The target was a ribosomal protein S18 acetylase RimI-like enzyme from Pseudomonadota; the sequence shown may be one domain of it.

Target sequence: MASPTDVRTDLSIRLANADDDDFILGLVGRFVEFELPPWRRRGECAQGIRNDIERHLAEQPPGSHIFVAENADGERVGFLHLQFVIDYFTSAQNCHISDLAVAPAFDGQGIGAALLAHAEAWARAHHCRHLTLAVFPGNTRARALYERHGFGIDVLRMAKPVR

Starting binder, a nanobody, numbered sequentially like the target: QVQLQESGGGLVQAGGSLRLSCTTSGLNLDNVVLSWFRQAPGEEREFVGAIKTIGGTIDYADSVKGRFTISRDNAKNTFYLQMNSLKTEDTAVYYCAAGKPDVDLGIFRLSYWGQGTQVTVSS

In silico complex, binder last:
Amino acid sequence: MASPTDVRTDLSIRLANADDDDFILGLVGRFVEFELPPWRRRGECAQGIRNDIERHLAEQPPGSHIFVAENADGERVGFLHLQFVIDYFTSAQNCHISDLAVAPAFDGQGIGAALLAHAEAWARAHHCRHLTLAVFPGNTRARALYERHGFGIDVLRMAKPVR
Amino acid sequence: QVQLQESGGGLVQAGGSLRLSCTTSGLNLDNVVLSWFRQAPGEEREFVGAIKTIGGTIDYADSVKGRFTISRDNAKNTFYLQMNSLKTEDTAVYYCAAGKPDVDLGIFRLSYWGQGTQVTVSS
Repeated sequence: MASPTDVRTDLSIRLANADDDDFILGLVGRFVEFELPPWRRRGECAQGIRNDIERHLAEQPPGSHIFVAENADGERVGFLHLQFVIDYFTSAQNCHISDLAVAPAFDGQGIGAALLAHAEAWARAHHCRHLTLAVFPGNTRARALYERHGFGIDVLRMAKPVR
Repeated sequence: QVQLQESGGGLVQAGGSLRLSCTTSGLNLDNVVLSWFRQAPGEEREFVGAIKTIGGTIDYADSVKGRFTISRDNAKNTFYLQMNSLKTEDTAVYYCAAGKPDVDLGIFRLSYWGQGTQVTVSS
């Protein structure tokens, strides 16, 4: 039987502040470090992701929250960007994981799972009906993490080149 | 520019009723979600309810179901929150919000927010 909690006592997860901006933006490459569909340019995807994160860091829109994880040594090891959204079909409030990244030096230490547990606790505390995300198909490590934590495919977004 | 403006807040006795209005300008209401949130002192904003303009699908937070009703009047670019059977725990600043669809993610993003209107429910 799996443990009822994934909360780690050796990690501190806190709201980001302005001193964290360079750390957060330094991790943008993590969102494109895997096989992308052949029509996607890695640089364009990274720049789009960076622009969106920069806007949220600068404007701090209501319902948008960025968290930073720190280890016992005070090192920043990852971040999590959550947004409250309204479900297109039901009008229910959901919590959307816009970004979840672990610093490469700390891969394989359960930090992604801890950030995901935080996201679920945050969503529950705010009475969200679902925790949602989107993930590139080639990001097999993230997909495995999400599947282990109960995520299933909701809607597939598909594309083909036009000749 | 898109603007949302709440009105109708005030002081009301427990058990009473109050109707809040949110007037929108600069926003095409053909395919959006319109939503109410509230924030008590020292707390994060709490979802109250939302209505889609297409089809009229509505959801409410469990804490207000049966007491609060969302409705809209497209002719006036206005939507409403009718609050009945008010309780002291309903005391909060109430915000209206609106969002356009992101069909790729199956969501509406709440990009537009009002400034809030105070509702105080006294015992």

Every structure and every effect on binding described here is a likely but unverified prediction from a structural model; none was measured.

## Trial 1: Val33, Ile58 and Pro101

The first trial combined three substitutions: valine 33 to leucine in CDR1, isoleucine 58 to phenylalanine in CDR2, and proline 101 to glycine in CDR3. Predicted affinity decreased, so the starting design remained the best design so far. In that design, Val33 packed against the target's Ile86, Pro101 lay against its Tyr88, and Ile58 only grazed Thr90 and Ser91. The model could not place the variant with confidence, so its new contacts are unknown. One possible factor is that glycine has no side chain with which to replace proline's contact.

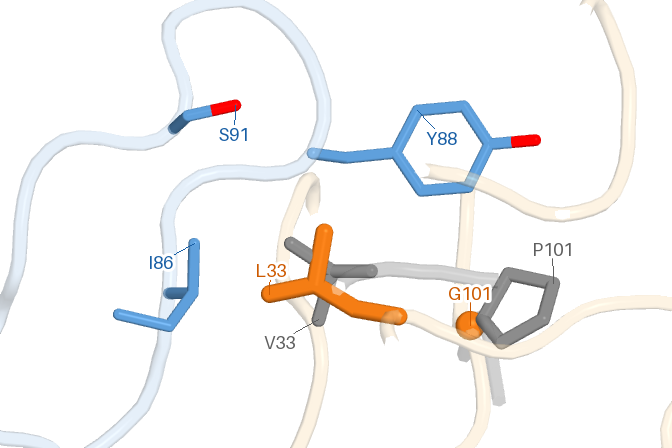
Valine 33 to leucine and proline 101 to glycine, with the old side chains in gray, the new ones in orange, and the target's Ile86, Tyr88 and Ser91 in blue. Throughout, dashed lines are the polar contacts of just the one model drawn; the text counts only contacts that most of the models share.

## Trial 2: Gly106 and Phe108

Two CDR3 substitutions came next: glycine 106 to isoleucine and phenylalanine 108 to leucine. The pair underperformed in silico, and the starting design was kept. Gly106 had shared a backbone-to-backbone hydrogen bond with the target's Tyr88. Phe108 had formed one with Ile86, while its ring packed on Ile86 and Tyr88. The variant's pose was again uncertain. Leucine is hydrophobic but not aromatic, which may have made it a weaker partner for Tyr88; the trial cannot separate that from the change at 106.

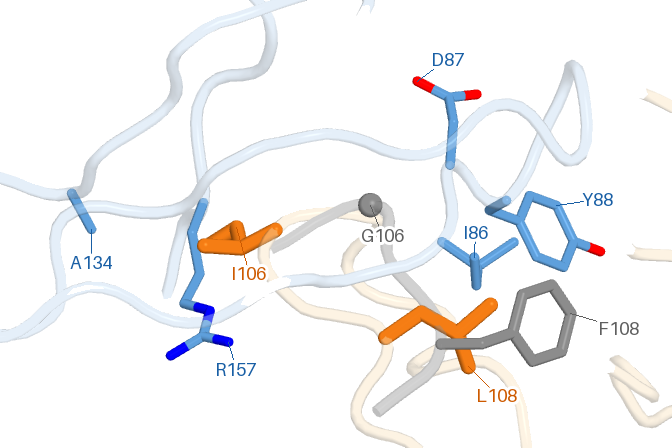
Phenylalanine 108 to leucine and glycine 106 to isoleucine, near the target's Ile86, Asp87, Tyr88, Ala134 and Arg157.

## Trial 3: Ile58, Gly106 and Phe108

This trial joined isoleucine 58 to valine in CDR2 with glycine 106 to threonine and phenylalanine 108 to leucine in CDR3. Predicted binding was reduced, and the starting design still stood. Ile58 had made only slight contact with the target's Thr90 and Ser91, whereas residues 106 and 108 held the backbone hydrogen bonds to Tyr88 and Ile86. No reliable placement emerged for the variant. The loss of the aromatic ring at 108 may have contributed here too, though three changes were made together.

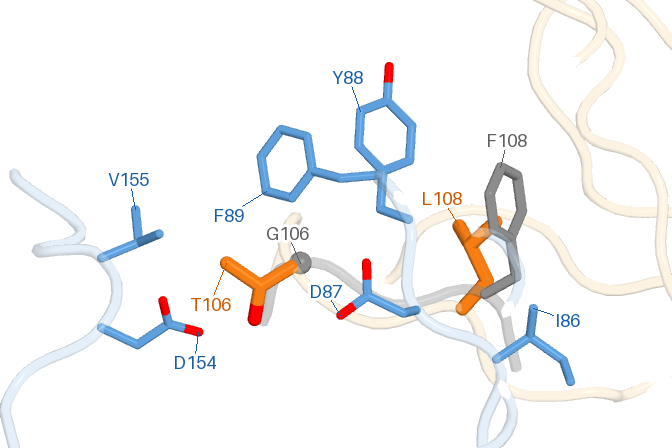
Glycine 106 to threonine and phenylalanine 108 to leucine, near the target's Ile86, Asp87, Tyr88, Phe89, Asp154 and Val155.

## Trial 4: Pro101 and Phe108

Here proline 101 to methionine was paired with phenylalanine 108 to serine, both in CDR3. The combination was expected to reduce affinity, and the starting design was retained. Both original side chains had packed on the target's Tyr88, and Phe108 had covered Ile86 as well. The model gave no trustworthy view of what replaced those contacts. Serine is small and polar, so it probably suited this hydrophobic, aromatic patch poorly, but the share owed to methionine is unknown.

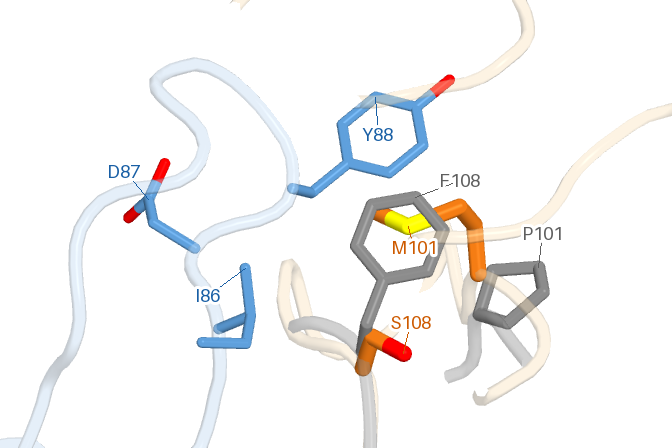
Phenylalanine 108 to serine and proline 101 to methionine, near the target's Ile86, Asp87 and Tyr88.

## Trial 5: Ala50, Lys52 and Ile107

Three substitutions were tried together: alanine 50 to lysine and lysine 52 to valine in CDR2, and isoleucine 107 to leucine in CDR3. Predicted affinity decreased, leaving the starting design in place. Ala50 had lightly touched the target's Ile86 and Ser91. The Lys52 side chain had hydrogen-bonded to the backbone of Tyr88 and packed on that residue, and Ile107 had packed on Val85. The variant's contacts could not be modelled confidently. A positive charge at 50, close to greasy Ile86, is one plausible cost.

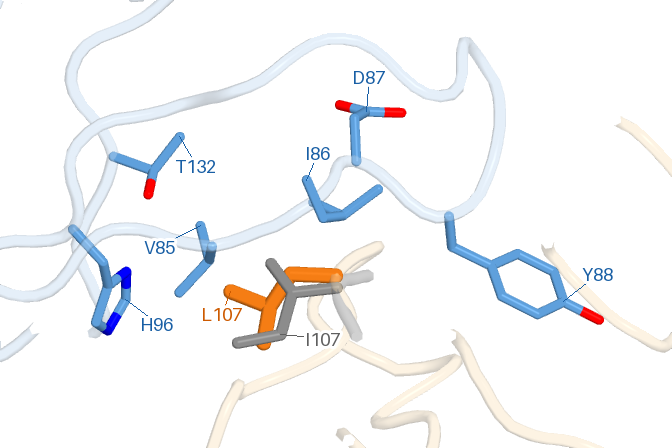
Isoleucine 107 to leucine, near the target's Val85, Ile86, Asp87, Tyr88, His96 and Thr132.

## Trial 6: Ile51 and Leu110

Isoleucine 51 to leucine, in CDR2, was combined with leucine 110 to valine, in CDR3. The double variant underperformed in silico, and the starting design was carried on unchanged. Ile51 had sat at the edge of the interface, near the target's Ser91, while Leu110 had packed on Ile86. The new arrangement was not resolved with confidence. Valine is smaller than leucine and may have covered Ile86 less well, although neither substitution was tested alone.

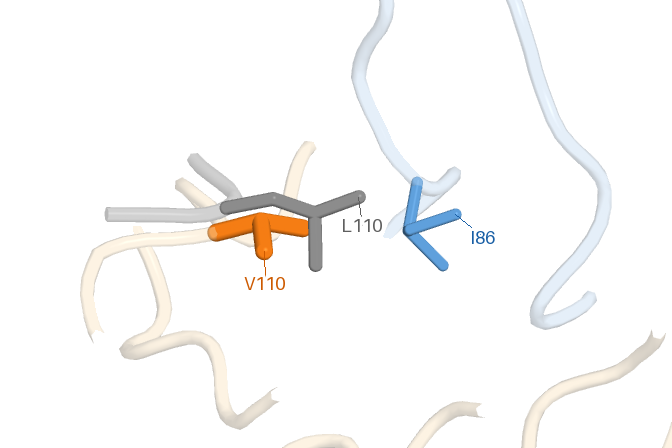
Leucine 110 to valine, near the target's Ile86.

## Trial 7: Thr57 and Ile107

This trial put threonine 57 to valine, in CDR2, together with isoleucine 107 to leucine, in CDR3. Predicted affinity increased, and both substitutions were carried forward. Val57 kept what Thr57 had: packing on the target's Thr90 and a hydrogen bond from its own backbone to Ser91. Leu107 still packed on Val85 and now also reached His96. That added contact may have helped, but the gain belongs to the pair.

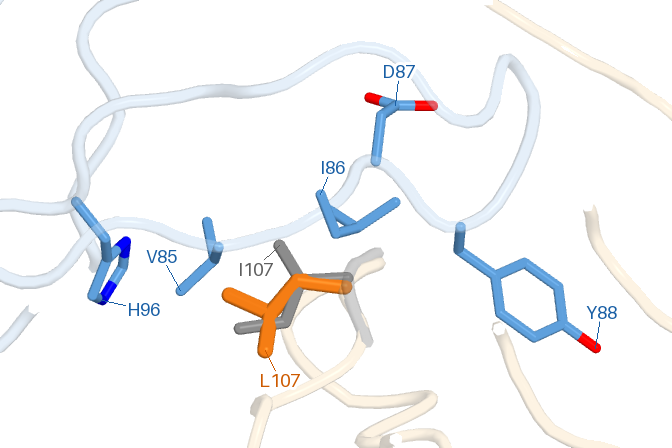
Isoleucine 107 to leucine, near the target's Val85, Ile86, Asp87, Tyr88 and His96.

## Trial 8: Gly106

A single substitution was made in CDR3: glycine 106 to lysine. It was expected to enhance affinity, and Lys106 joined the best design so far. The backbone-to-backbone hydrogen bond with the target's Tyr88 survived. The new side chain also packed on Tyr88, Phe89 and Val155, where glycine had offered nothing. Lysine's long hydrocarbon portion probably suited these hydrophobic neighbors. With no other change in play, the predicted gain can be assigned to this position.

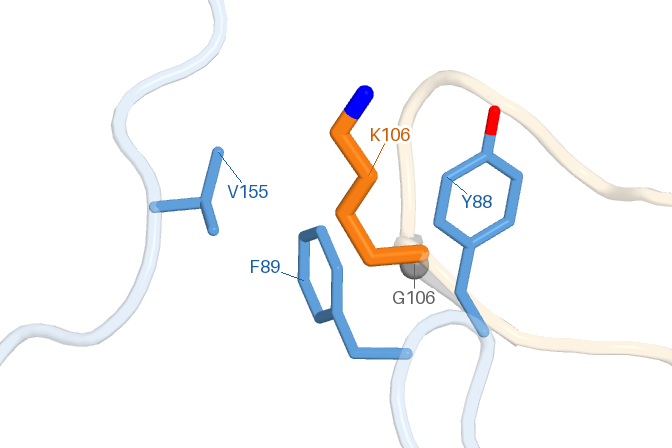
Glycine 106 to lysine, near the target's Tyr88, Phe89 and Val155.

## Trial 9: Asp104, Leu105 and Leu107

Three CDR3 residues changed at once: aspartate 104 to isoleucine, leucine 105 to serine, and leucine 107 to tryptophan. Predicted binding was greatly reduced, and none of the three was kept. Asp104 had packed on the target's Arg157 and formed a salt bridge with it; Ile104 kept only the packing. Ser105 lost a marginal contact with His96 and Ala134, while Trp107 still packed on Val85 and His96. Elsewhere, Ala50 lost its packing on Ile86 and Glu44 gained packing on Trp122. The uncharged isoleucine's inability to pair with Arg157 was a likely contributor, not a proven sole cause.

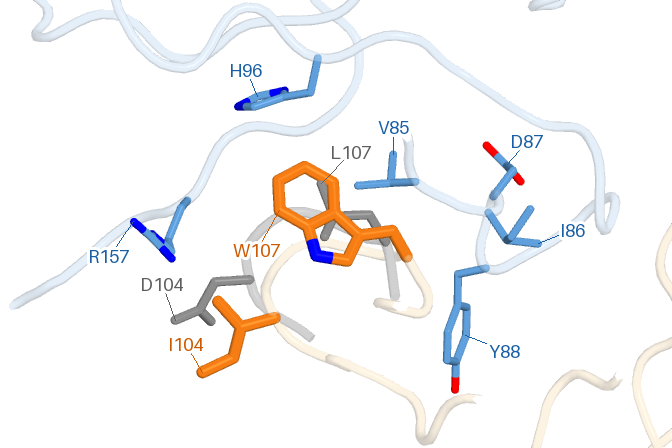
Leucine 107 to tryptophan and aspartate 104 to isoleucine, near the target's Val85, Ile86, Asp87, Tyr88, His96 and Arg157.

## Trial 10: Ser35, Val57 and Phe108

This trial combined serine 35 to glutamine in CDR1, valine 57 to alanine in CDR2, and phenylalanine 108 to methionine in CDR3. Predicted affinity fell sharply, so the design from trial 8 stayed the best so far. Ser35 had only brushed the target's Ile86. Val57 had packed on Thr90, with its backbone bonded to Ser91, and Phe108 had packed on Ile86 and Tyr88. The variant's own pose was unreliable. Methionine is hydrophobic but lacks an aromatic ring, a possible weakness beside Tyr88.

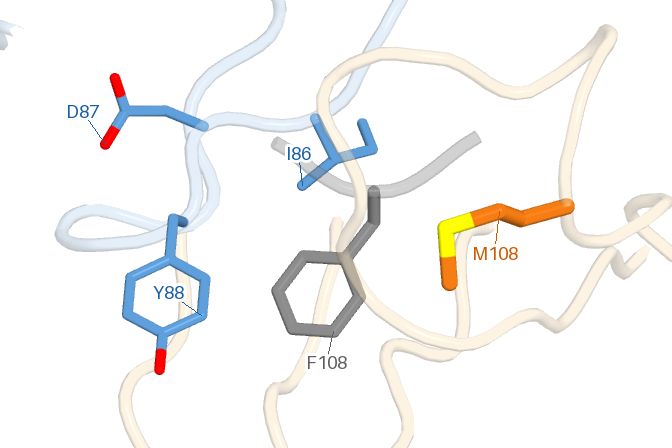
Phenylalanine 108 to methionine, with the variant laid onto the earlier design's pose, near the target's Ile86, Asp87 and Tyr88.

## Trial 11: Lys52, Val103 and Arg109

The substitutions were lysine 52 to asparagine in CDR2, with valine 103 to phenylalanine and arginine 109 to tyrosine in CDR3. Together they outperformed the previous best in silico, and all three were carried forward. The Asn52 side chain kept a hydrogen bond to the backbone of the target's Tyr88, and its own backbone gained one to Ser91. Phe103 packed on Tyr88, as Val103 had. Tyr109 packed on Gln83 and Val85, where Arg109 had barely met Gln83. In the framework, Glu44 exchanged a hydrogen bond to His65 for packing on His126. Tyrosine's uncharged aromatic ring may have suited Val85 better than arginine did, but credit remains shared.

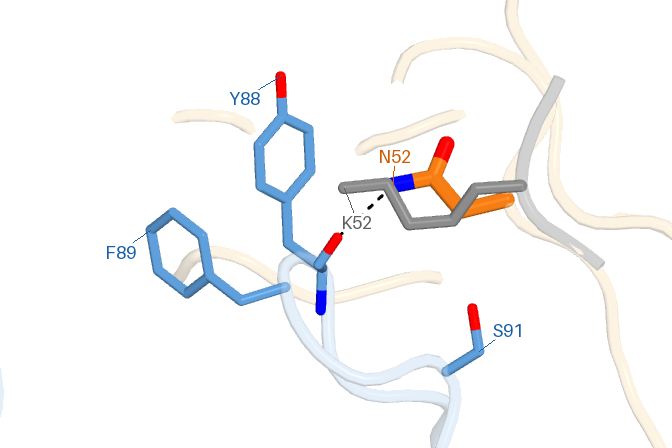
Lysine 52 to asparagine, near the target's Tyr88, Phe89 and Ser91.

## Trial 12: Val32, Lys100 and Ser111

Valine 32 to isoleucine in CDR1 was tested with lysine 100 to glutamate and serine 111 to aspartate in CDR3. Predicted binding was improved, and all three substitutions were kept. None of these positions had a steady contact with the target before or after the change. The only gain noted was elsewhere: the binder's unchanged Ile54 now packed on Tyr88. The contacts do not adequately explain the improvement, nor do they show which substitution mattered.

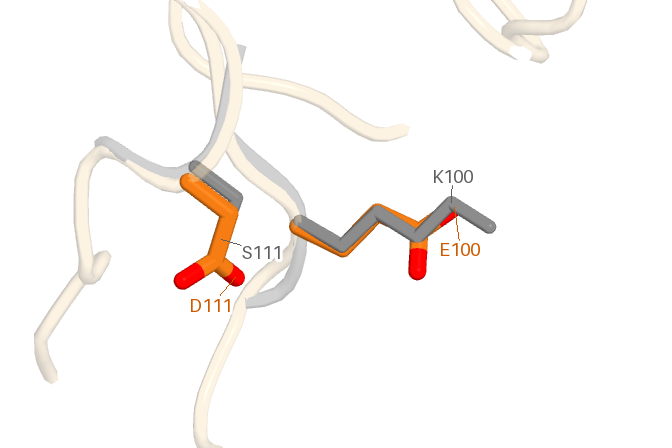
Serine 111 to aspartate and lysine 100 to glutamate, with no target residue close enough to be drawn.

## Trial 13: Leu29 and Leu34

Two CDR1 substitutions were paired: leucine 29 to phenylalanine and leucine 34 to methionine. Predicted affinity was essentially unchanged, and neither was carried forward. Both positions lacked steady target contact before and after, which fits the flat result. All four side chains involved are hydrophobic, so the character of these positions changed little.

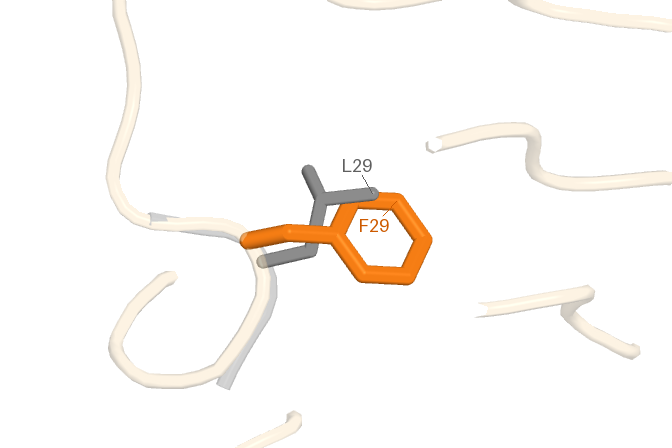
Leucine 29 to phenylalanine, with no target residue close enough to be drawn.

## Trial 14: Asn28, Ile54 and Asp102

This trial grouped asparagine 28 to threonine in CDR1, isoleucine 54 to arginine in CDR2, and aspartate 102 to asparagine in CDR3. Predicted binding stayed about level, and the design from trial 12 was retained. Residues 28 and 102 made no steady contact in either version. Ile54 had packed on the target's Tyr88, but Arg54 scarcely met it, and Glu44 lost its packing on His126. These losses brought no clear predicted penalty, so the contacts may have carried little weight, or other effects may have offset them.

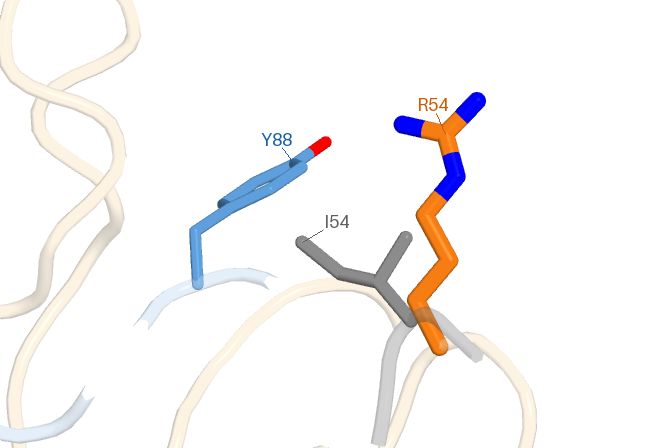
Isoleucine 54 to arginine, near the target's Tyr88.

## Trial 15: Ile58, Leu107 and Phe108

Isoleucine 58 to phenylalanine in CDR2 was combined with leucine 107 to lysine and phenylalanine 108 to tyrosine in CDR3. The trio was expected to reduce affinity strongly, and it was dropped. Its contacts alone would not have suggested this. Lys107 still packed on the target's Val85 and His96 and added a hydrogen bond to His96. Tyr108 kept its backbone bond to Ile86 and its packing on Ile86 and Tyr88, and it also touched Asp87. Phe58 remained peripheral. Placing lysine's charge against hydrophobic Val85 may have been costly, but the cause was not isolated.

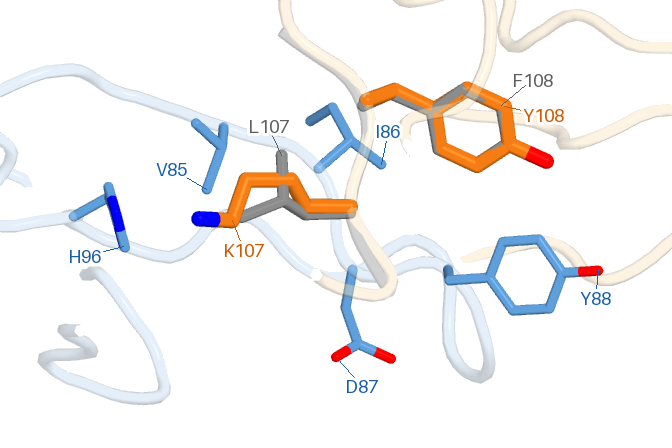
Phenylalanine 108 to tyrosine and leucine 107 to lysine, near the target's Val85, Ile86, Asp87, Tyr88 and His96.

## Trial 16: Ile51, Pro101 and Phe108

Three substitutions to leucine were made together: isoleucine 51 in CDR2, and proline 101 and phenylalanine 108 in CDR3. Predicted affinity dropped by a large margin, and the best design so far did not change. Pro101 and Phe108 had both packed on the target's Tyr88, Phe108 had also covered Ile86, and Ile51 had lain near Ser91. The model offered no dependable pose for the variant. Replacing the aromatic ring at 108 may again have hurt, with the other two changes possibly adding to the loss.

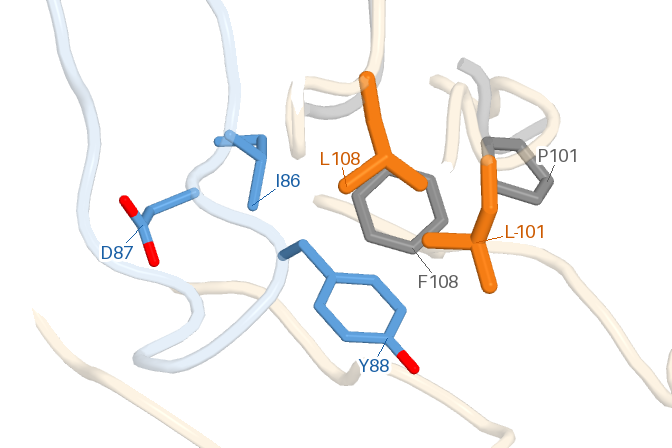
Phenylalanine 108 to leucine and proline 101 to leucine, near the target's Ile86, Asp87 and Tyr88.

## Trial 17: Ile54, Lys106 and Tyr109

The trial joined isoleucine 54 to tyrosine in CDR2 with lysine 106 to glycine and tyrosine 109 to glycine in CDR3. It underperformed badly in silico, and all three substitutions were discarded. Gly106 kept the backbone bond to the target's Tyr88 but lost the side-chain packing on Tyr88 and Phe89. Gly109 lost contact with Gln83, Val85 and His96. Tyr54 no longer met Tyr88, and the backbone bond from Asn52 to Ser91 disappeared. Glycine's lack of a side chain plausibly accounts for much of the lost packing.

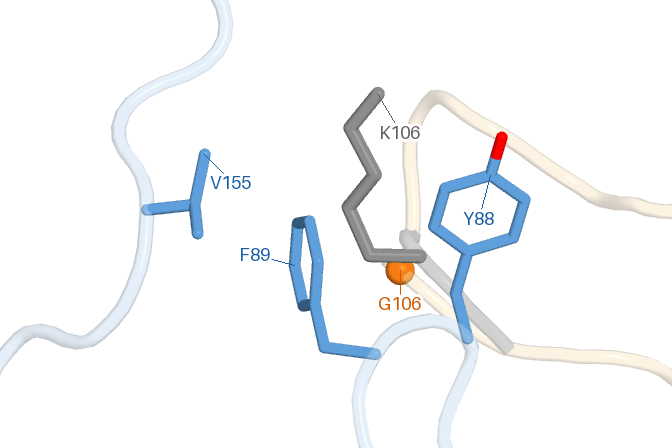
Lysine 106 to glycine, near the target's Tyr88, Phe89 and Val155.

## Trial 18: Asn52

Asparagine 52 to isoleucine, in CDR2, was tested alone. Predicted affinity was practically unchanged, and Asn52 was retained. The asparagine had hydrogen-bonded through its side chain to the backbone of the target's Tyr88 and through its own backbone to Ser91. Ile52 instead packed on both residues. Ala50 gained a backbone hydrogen bond to Ser91, while Val57 lost its own and Ile54 lost its packing on Tyr88. Hydrophobic packing may have roughly compensated for the lost polar contacts.

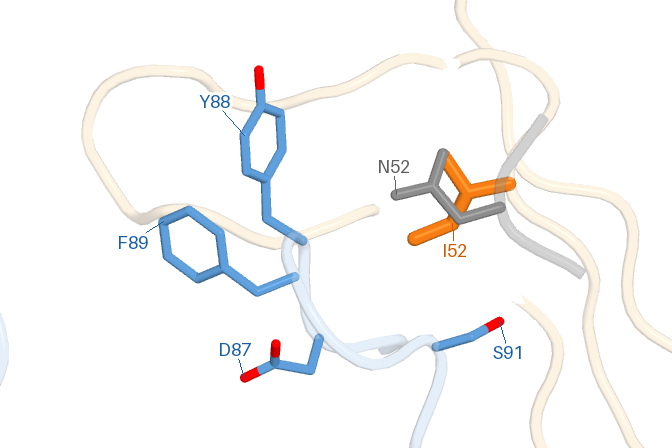
Asparagine 52 to isoleucine, near the target's Asp87, Tyr88, Phe89 and Ser91.

## The best design overall

The best design overall was the one reached in trial 12. It combined the substitutions kept from trials 7, 8, 11 and 12, and its predicted affinity was far better than that of the starting design.

Final binder sequence: QVQLQESGGGLVQAGGSLRLSCTTSGLNLDNIVLSWFRQAPGEEREFVGAINTIGGVIDYADSVKGRFTISRDNAKNTFYLQMNSLKTEDTAVYYCAAGEPDFDLKLFYLDYWGQGTQVTVSS

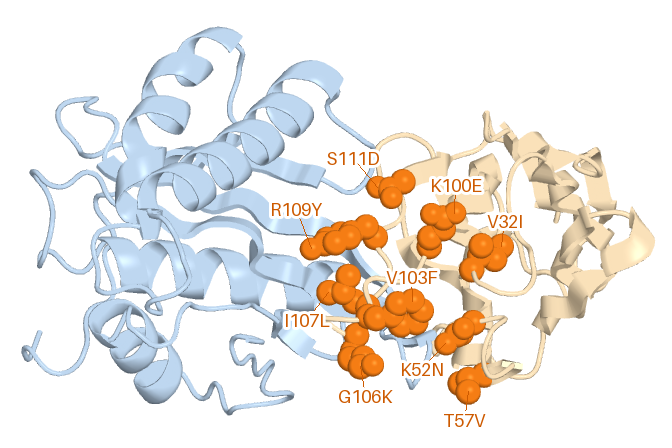
The whole final complex, with the target in pale blue, the binder in pale orange, and the side chains that differ from the start shown as orange spheres.

## What this target wants from a binder

The predictions favor a CDR3 that lies along the target's strand from Val85 to Tyr88, with CDR2 covering Tyr88 to Ser91. Position 108 appears to need phenylalanine: leucine, serine, methionine and tyrosine all appeared in losing combinations, though never alone. Position 106 has the clearest support, because lysine improved the prediction by itself, adding side-chain packing to a backbone bond that glycine could already make.

At 107, a mid-sized hydrophobic residue looks best. Leucine was part of one gain and one loss, while tryptophan and lysine appeared only in large losses. Aromatic residues at 103 and 109 are favored as part of a successful group, and proline is the safer choice at 101. An acid at 104 can pair with Arg157. Asp59 makes a similar salt bridge with Arg129, but it was never varied.

CDR2 is more forgiving in places. Asparagine and isoleucine were nearly equivalent at 52, and valine at 57 belonged to a winning pair. The predictions advise against a charge at 50 or 107, against glycine at 106 or 109, and against trimming Leu110, although only the value of lysine over glycine at 106 was tested in isolation.

Away from the contacts, substitutions at 28, 29, 34 and 102 made little predicted difference, while the group at 32, 100 and 111 helped for reasons the contacts do not reveal. Such positions are worth exploring, but with less confidence about why they work.